Interviewer: The target is early nodulin-like protein 19 from Arabidopsis thaliana: KKYLVGDKKFWNPNINYTLWAQGKHFYVGDWLYFVFYRDQHNILEVNKADYEKCISNRPIRNYTRGAGRDIVPLYETRRYYLLDGRGGCVQGMKLDVLVETPPPPPPFTPPPPAQ

The starting binder is this nanobody: QVQLQESGGGLVQPGSSLRLSCAASGFTFDEFFMHWVRQAPGKGPEWVSIITSLSTIINYATSVKGRFSISRDNPSKTLYLQMNSLRPEDSAVYYCAREEPDTVFLSDNDVDFPYRGQGTQVTVSS

Designer: Every structure and binding outcome here is a computed prediction, and none comes from an experiment.

Interviewer: Numbering each chain sequentially, the first candidate has binder mutations I50E, T52F and N59W, all in CDR2. Ile50 grazes target Arg69, Thr52 rests on target Phe10, and Asn59 hydrogen-bonds to the target backbone at Phe36, Arg38 and Ala67. What happens?

Designer: The predicted effect is strongly negative, and no reliable pose emerges. The large rings may crowd the interface, but the mutations cannot be judged separately. The starting design remains the template, the best so far, on which the next candidate is built.

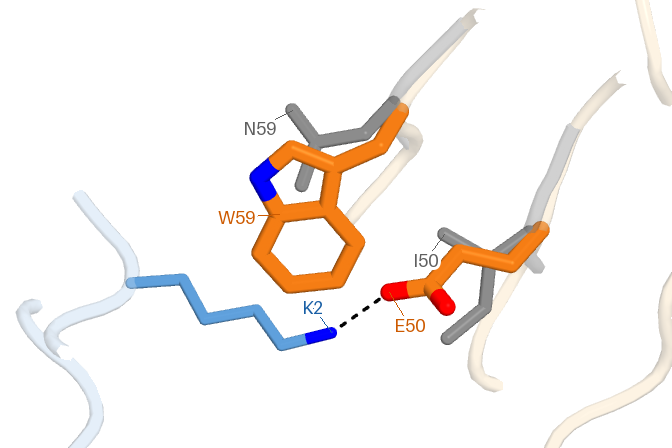
N59W and I50E with target Lys2, the old binder overlaid on the new pose; old side chains are gray, new ones orange and target residues blue. Only one of the repeated predictions is pictured each time, with dashes for its possible hydrogen bonds; the description keeps to bonds found in a majority of the models.

Interviewer: What about N59F, P101Q and L106I? Besides Asn59, these replace two CDR3 residues: Pro101, which brushes target Lys2, and Leu106, which brushes target Arg65 and Ile71.

Designer: Again the predicted effect is strongly negative, with the binder's placement uncertain. Phenylalanine cannot make asparagine's side-chain hydrogen bonds, which is a plausible cause.

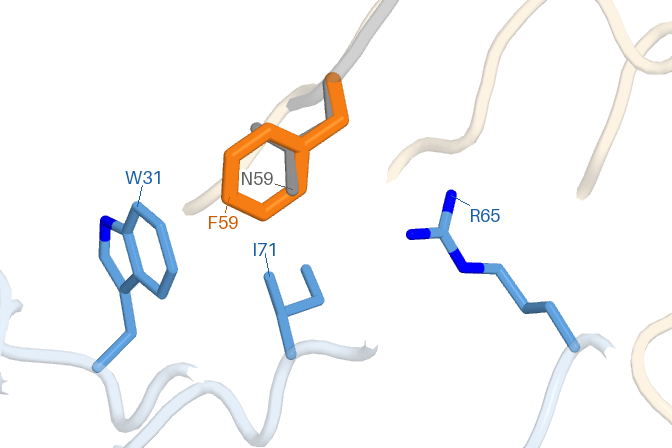
N59F with target Trp31, Arg65 and Ile71.

Interviewer: Next come T56I, E100D and L106I. Thr56 hydrogen-bonds through its backbone to target Tyr37, Glu100 has no consistent partner, and Leu106 has only those light contacts.

Designer: Their predicted effect is negative. Without a dependable pose, the contacts offer no explanation.

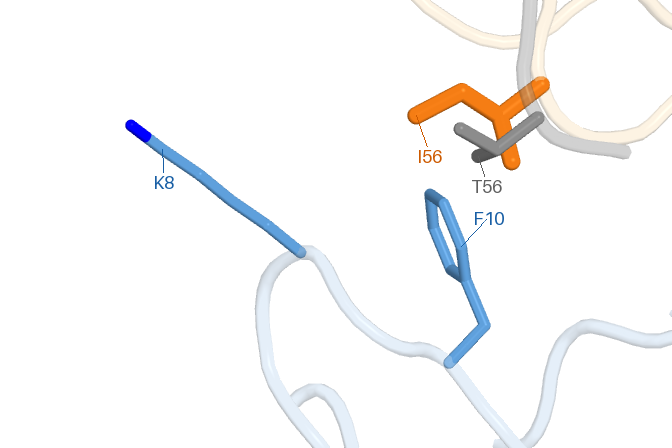
T56I with target Lys8 and Phe10.

Interviewer: How does I58L do alone? Ile58 only just reaches target Tyr37.

Designer: It has a strongly negative predicted effect and leaves the pose unresolved. Leucine merely moves a branch along the side chain, but branching at the beta carbon favors an extended backbone. Ile58 may therefore help position its neighbors, Ile57 and Asn59, against the target.

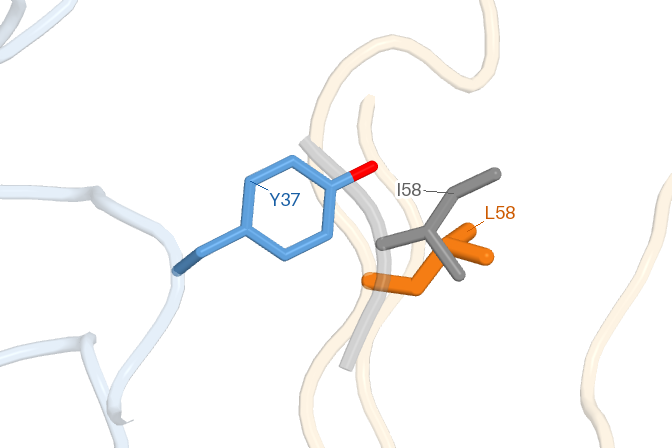
I58L with target Tyr37.

Interviewer: And T56Y, P101Q and L106F? The old residues provide the backbone bond to target Tyr37 and glancing contacts with target Lys2, Arg65 and Ile71.

Designer: The effect is predicted to be negative. Added bulk could be responsible, though the pose is too uncertain to say.

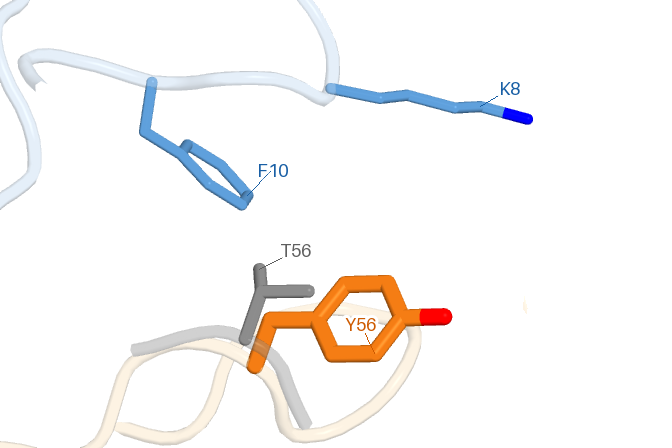
T56Y with target Lys8 and Phe10.

Interviewer: Consider P101K, T103Q and D108L. Pro101 and Thr103 skim target Lys2, while Asp108 skims target Ala67.

Designer: This gives a strongly negative predicted effect, with no trustworthy pose. CDR3 becomes less acidic, which may suit the target's nearby lysine and arginines poorly.

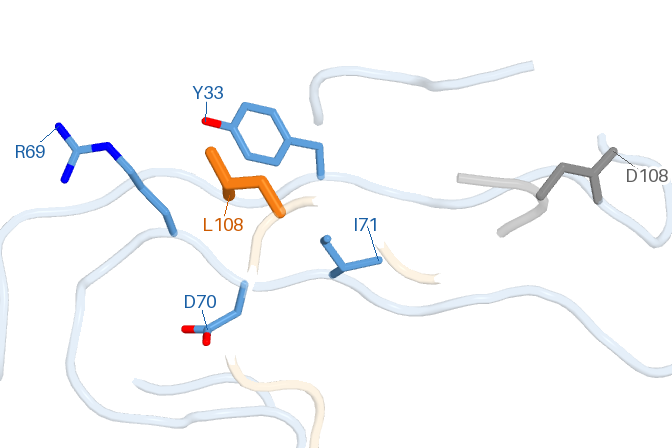
D108L with target Tyr33, Arg69, Asp70 and Ile71.

Interviewer: What of T52V, P101A and S107M? Thr52 lies against target Phe10, while Pro101 and Ser107 lightly touch target Lys2 and Arg69, respectively.

Designer: The predicted effect is negative. Val52 and Ala101 keep the old contacts, and Met107 grazes target Arg65. CDR3 gains contacts elsewhere, but binder Ile57 loses its packing against target Tyr37, a loss that may outweigh those gains.

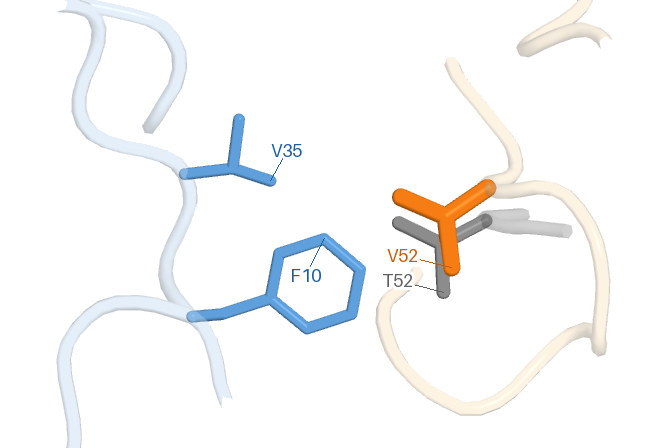
T52V with target Phe10 and Val35.

Interviewer: In CDR1, F33L replaces a ring that sits against target Phe10 and Tyr33. What follows?

Designer: The predicted effect is about neutral. Leu33 keeps target Phe10 but loses target Tyr33. Binder Glu99 gains a salt bridge to target Arg69, while Asn59 loses its bond to target Ala67. The changes may cancel, and the template keeps Phe33.

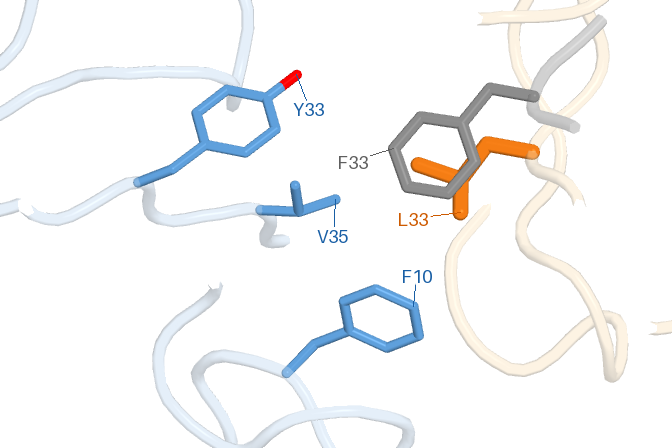
F33L with target Phe10, Tyr33 and Val35.

Interviewer: What about E99D, in CDR3? Glu99 hydrogen-bonds to target Tyr33.

Designer: The predicted effect is positive, and this becomes the template. Asp99 keeps that bond and adds a salt bridge to target Arg69. Binder Glu100 also bonds to that arginine through its backbone, while Trp47 and Pro101 settle against target Arg38 and Lys2, respectively. The shorter acid probably lets the surfaces fit more closely.

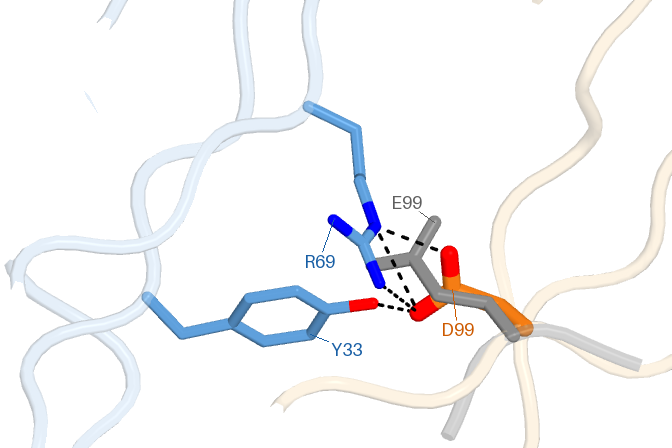
E99D with target Tyr33 and Arg69.

Interviewer: Now take L54E, D99E and S107D. Leu54 has no regular contact, Asp99 holds target Tyr33 and Arg69, and Ser107 brushes target Arg65.

Designer: Together they have a strongly negative predicted effect, and the pose shifts. Glu54 pairs with target Lys8, while Glu99 keeps target Tyr33 but trades target Arg69 for Lys2. Binder Trp47 and Ile57 lose their packing against target Arg38 and Tyr37. New salt bridges apparently do not make up for the altered fit.

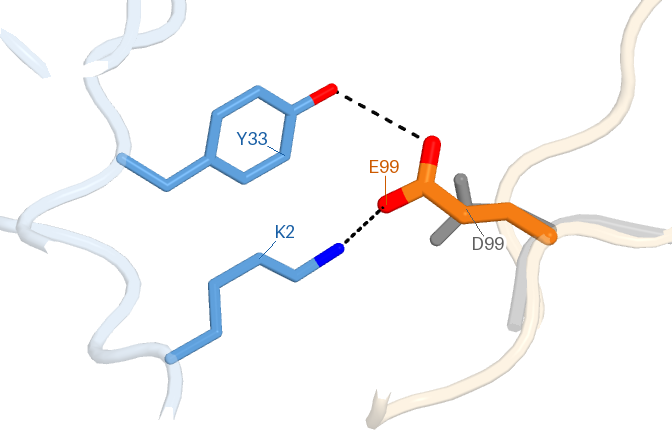
D99E with target Lys2 and Tyr33.

Interviewer: And I50V, N59Y and D99L? In this template Ile50 leans on target Arg69, Asn59 bonds to the target backbone, and Asp99 engages target Tyr33 and Arg69.

Designer: The predicted effect is strongly negative, with no reliable placement. Losing both the amide at 59 and the charge at 99 is a likely reason.

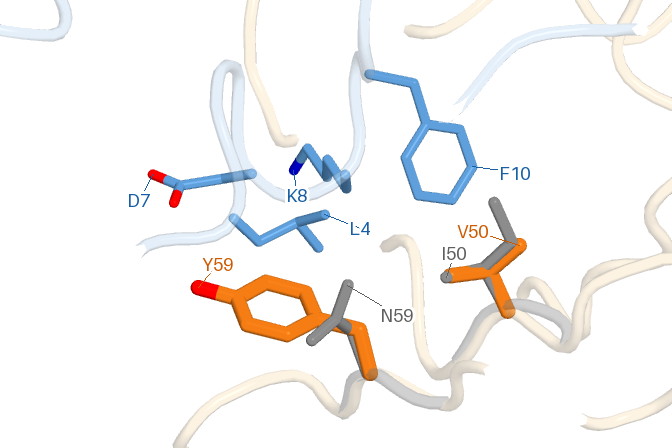
N59Y and I50V with target Leu4, Asp7, Lys8 and Phe10.

Interviewer: What does D110Q do? Asp110 has no lasting contact with the target.

Designer: Its predicted effect is essentially neutral, so the template stands. Gln110 finds no partner either, although binder Asp102 slips off target Trp31. The charge at 110 seems to matter little.

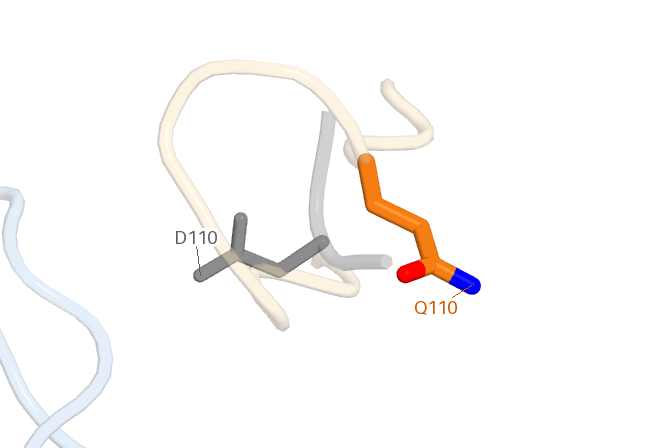
D110Q, with no target residue near enough to draw.

Interviewer: Next are F29V, E100D and F105P. Phe29 has no stable target contact, Glu100's backbone bonds to target Arg69, and Phe105 grazes target Arg65.

Designer: The predicted effect is probably negative, so none is kept. Val29 stays uninvolved, Asp100 retains the bond, and Pro105 presses against target Arg65. Other contacts form, but binder Asn59 loses its packing against target Ala67. These mixed changes give no clear cause.

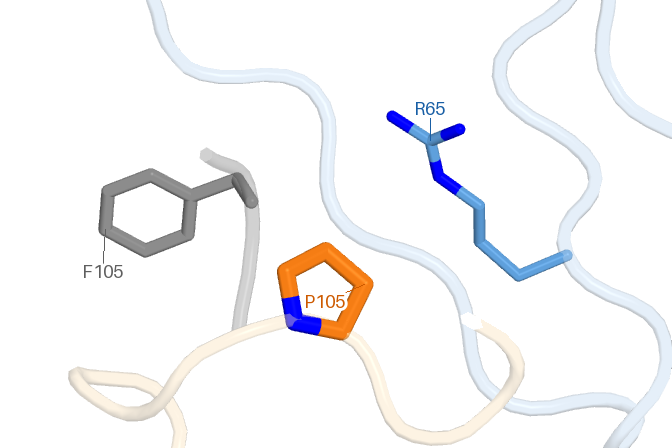
F105P with target Arg65.

Interviewer: How about H35W, I57Q and N59L? His35 just reaches target Arg69, Ile57 nestles among target Phe10, Val35, Phe36 and Tyr37, and Asn59 bonds to the target backbone.

Designer: A strongly negative effect is predicted, and the pose is uncertain. A polar group replaces a hydrophobic one at 57 and the reverse happens at 59, plausibly mismatching both sites.

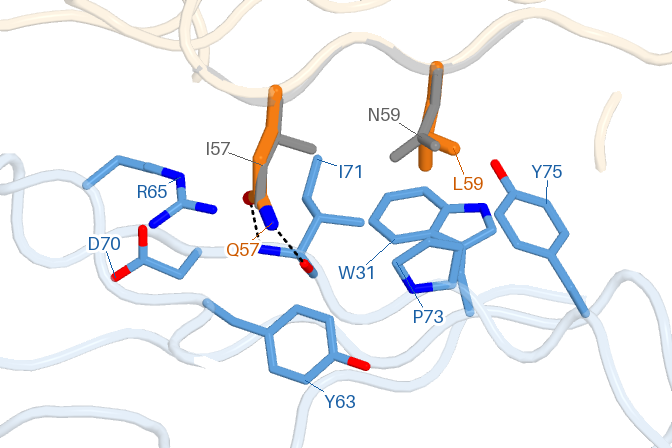
N59L and I57Q with target residues including Trp31, Tyr63, Arg65 and Ile71.

Interviewer: What about D99Q, E100T and D108Y? Asp99 and the Glu100 backbone both engage target Arg69, and Asp108 lightly touches target Arg65.

Designer: The predicted effect is strongly negative, again without a dependable pose. Removing these acids beside a basic surface may be costly, particularly since Gln99 cannot form a salt bridge.

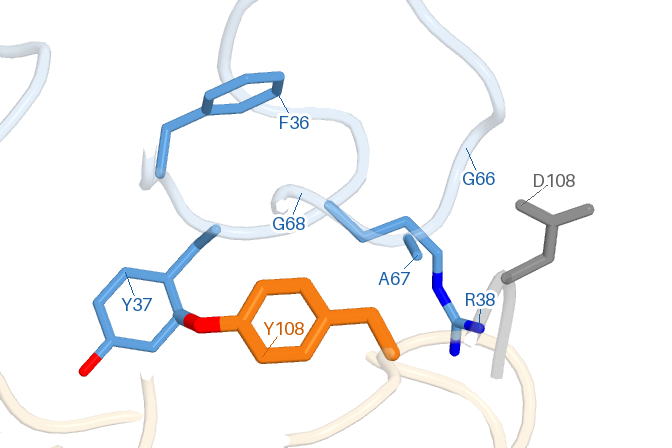
D108Y with target Phe36, Tyr37, Arg38, Gly66, Ala67 and Gly68.

Interviewer: Consider E100D, P101F and V104I. Glu100 has that backbone bond, Pro101 rests on target Lys2 and Tyr33, and Val104 on target Arg65.

Designer: Here the predicted effect is positive, and all three enter the template. Asp100 only grazes target Lys2. Phe101 lies against target Tyr33 and Arg69, its backbone bonding to the tyrosine. Ile104 meets target Trp31 and Ile71, while binder Asp102 leaves that tryptophan. Better hydrophobic packing may explain the gain, but no mutation is isolated.

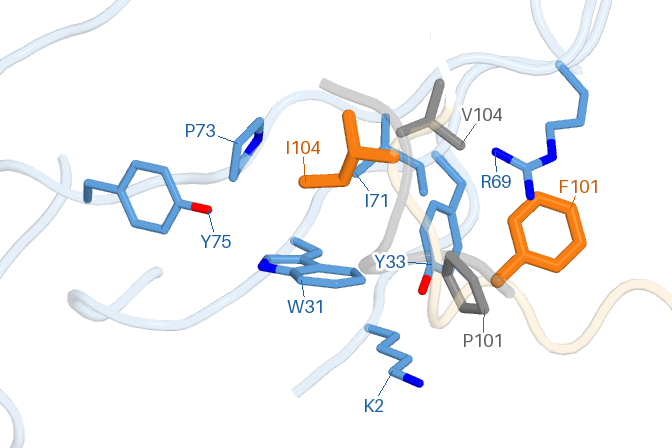
P101F and V104I with target residues including Lys2, Trp31, Tyr33, Arg69 and Ile71.

Interviewer: And T56S alone? Thr56 still bonds to target Tyr37.

Designer: The predicted effect is roughly neutral, leaving the template unchanged. Ser56 keeps the bond, and binder Phe105 gains contact with target Arg65. Because the bond comes from the backbone, threonine's methyl group seems dispensable.

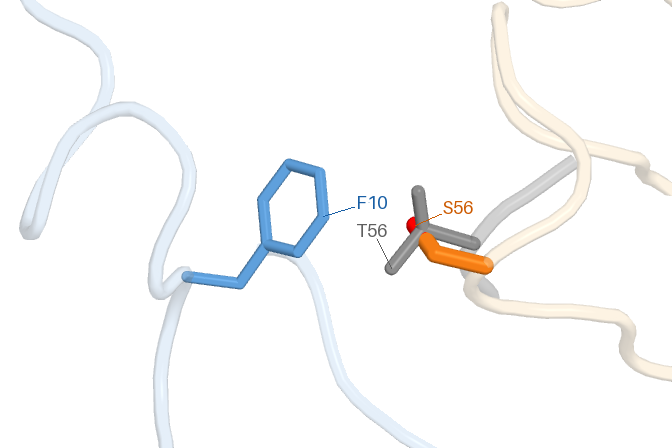
T56S with target Phe10.

Interviewer: What if T56S comes with F101P and L106E? Thr56 bonds to target Tyr37, Phe101 lies on target Tyr33 and Arg69, and Leu106 skims target Arg65.

Designer: That combination has a positive predicted effect and becomes the template. Ser56 keeps its bond, Pro101 returns to target Lys2, and Glu106 lies along target Arg65. Binder Asp100 and Ser107 gain backbone hydrogen bonds to target Arg69 and Arg65, respectively. An acid beside arginine may help seat the loop, though no salt bridge appears there and the restored proline could also contribute.

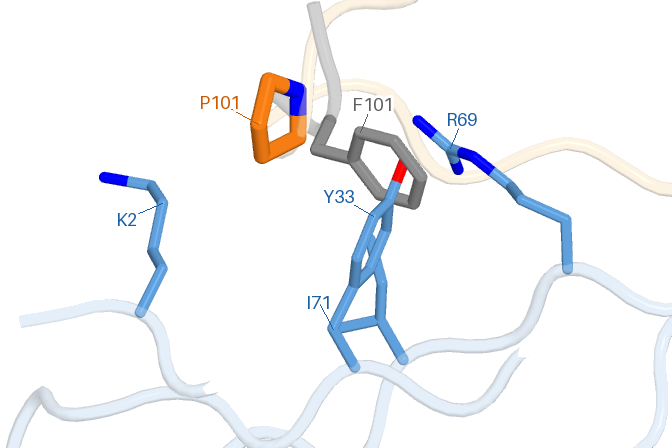
F101P with target Lys2, Tyr33, Arg69 and Ile71.

Interviewer: How do P101F, S107D and N109D fare? Pro101 touches target Lys2, Ser107 hydrogen-bonds to target Arg38 and the backbone of target Arg65, and Asn109 has no regular partner.

Designer: The predicted effect is about neutral, and the template stays. Phe101 contacts target Tyr33, Arg69 and Ile71, Asp107 forms a salt bridge with target Arg38, and Asp109 remains free. However, binder Asp100 loses its bond to target Arg69, and Asp102 its salt bridge to target Lys2, so the trade seems even.

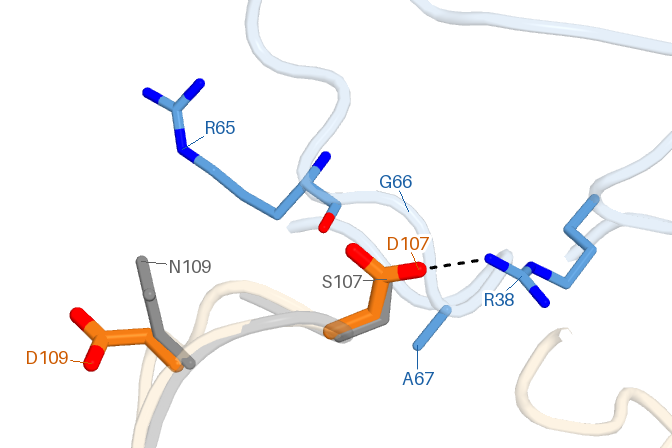
S107D and N109D with target Arg38, Arg65, Gly66 and Ala67.

Interviewer: Which design is best overall?

Designer: The one carrying T56S, E99D, E100D, V104I and L106E: QVQLQESGGGLVQPGSSLRLSCAASGFTFDEFFMHWVRQAPGKGPEWVSIITSLSSIINYATSVKGRFSISRDNPSKTLYLQMNSLRPEDSAVYYCARDDPDTIFESDNDVDFPYRGQGTQVTVSS

Relative to the start, their combined predicted effect is strongly positive, and the interface is modelled with confidence.

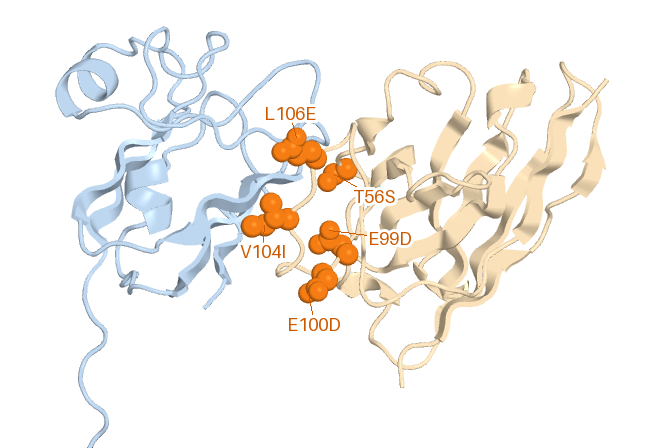
The whole final complex, with the target pale blue, the binder pale orange and side chains that differ from the start as orange spheres.

Interviewer: So what does this target want from a binder?

Designer: The predictions favor hydrophobic Ile57 against target Phe10, Val35, Phe36 and Tyr37, supported by binder Phe33, where leucine is tolerated. They favor a small amide, Asn59, bonding to the target backbone, while serine or threonine serves at 56. In the framework, Trp47 and Tyr60 meet target Arg38, and Lys65 pairs with target Asp39.

In CDR3, they favor a short acid at 99 for target Tyr33 and Arg69, the only gain traced to a single mutation. The best design also sets acidic Asp102 and Glu106 beside target Lys2 and Arg65, hydrophobic Ile104 on target Trp31 and Ile71, and polar Ser107 by target Arg38 and Arg65.

They disfavor leucine at 58, despite that position's slight contact. They also disfavor aromatic or hydrophobic replacements for Asn59 and uncharged residues at 99 or 108, although those always come with other mutations. Extra contacts alone are a poor guide, since candidates that gain them while loosening Ile57 from target Tyr37 have negative predicted effects.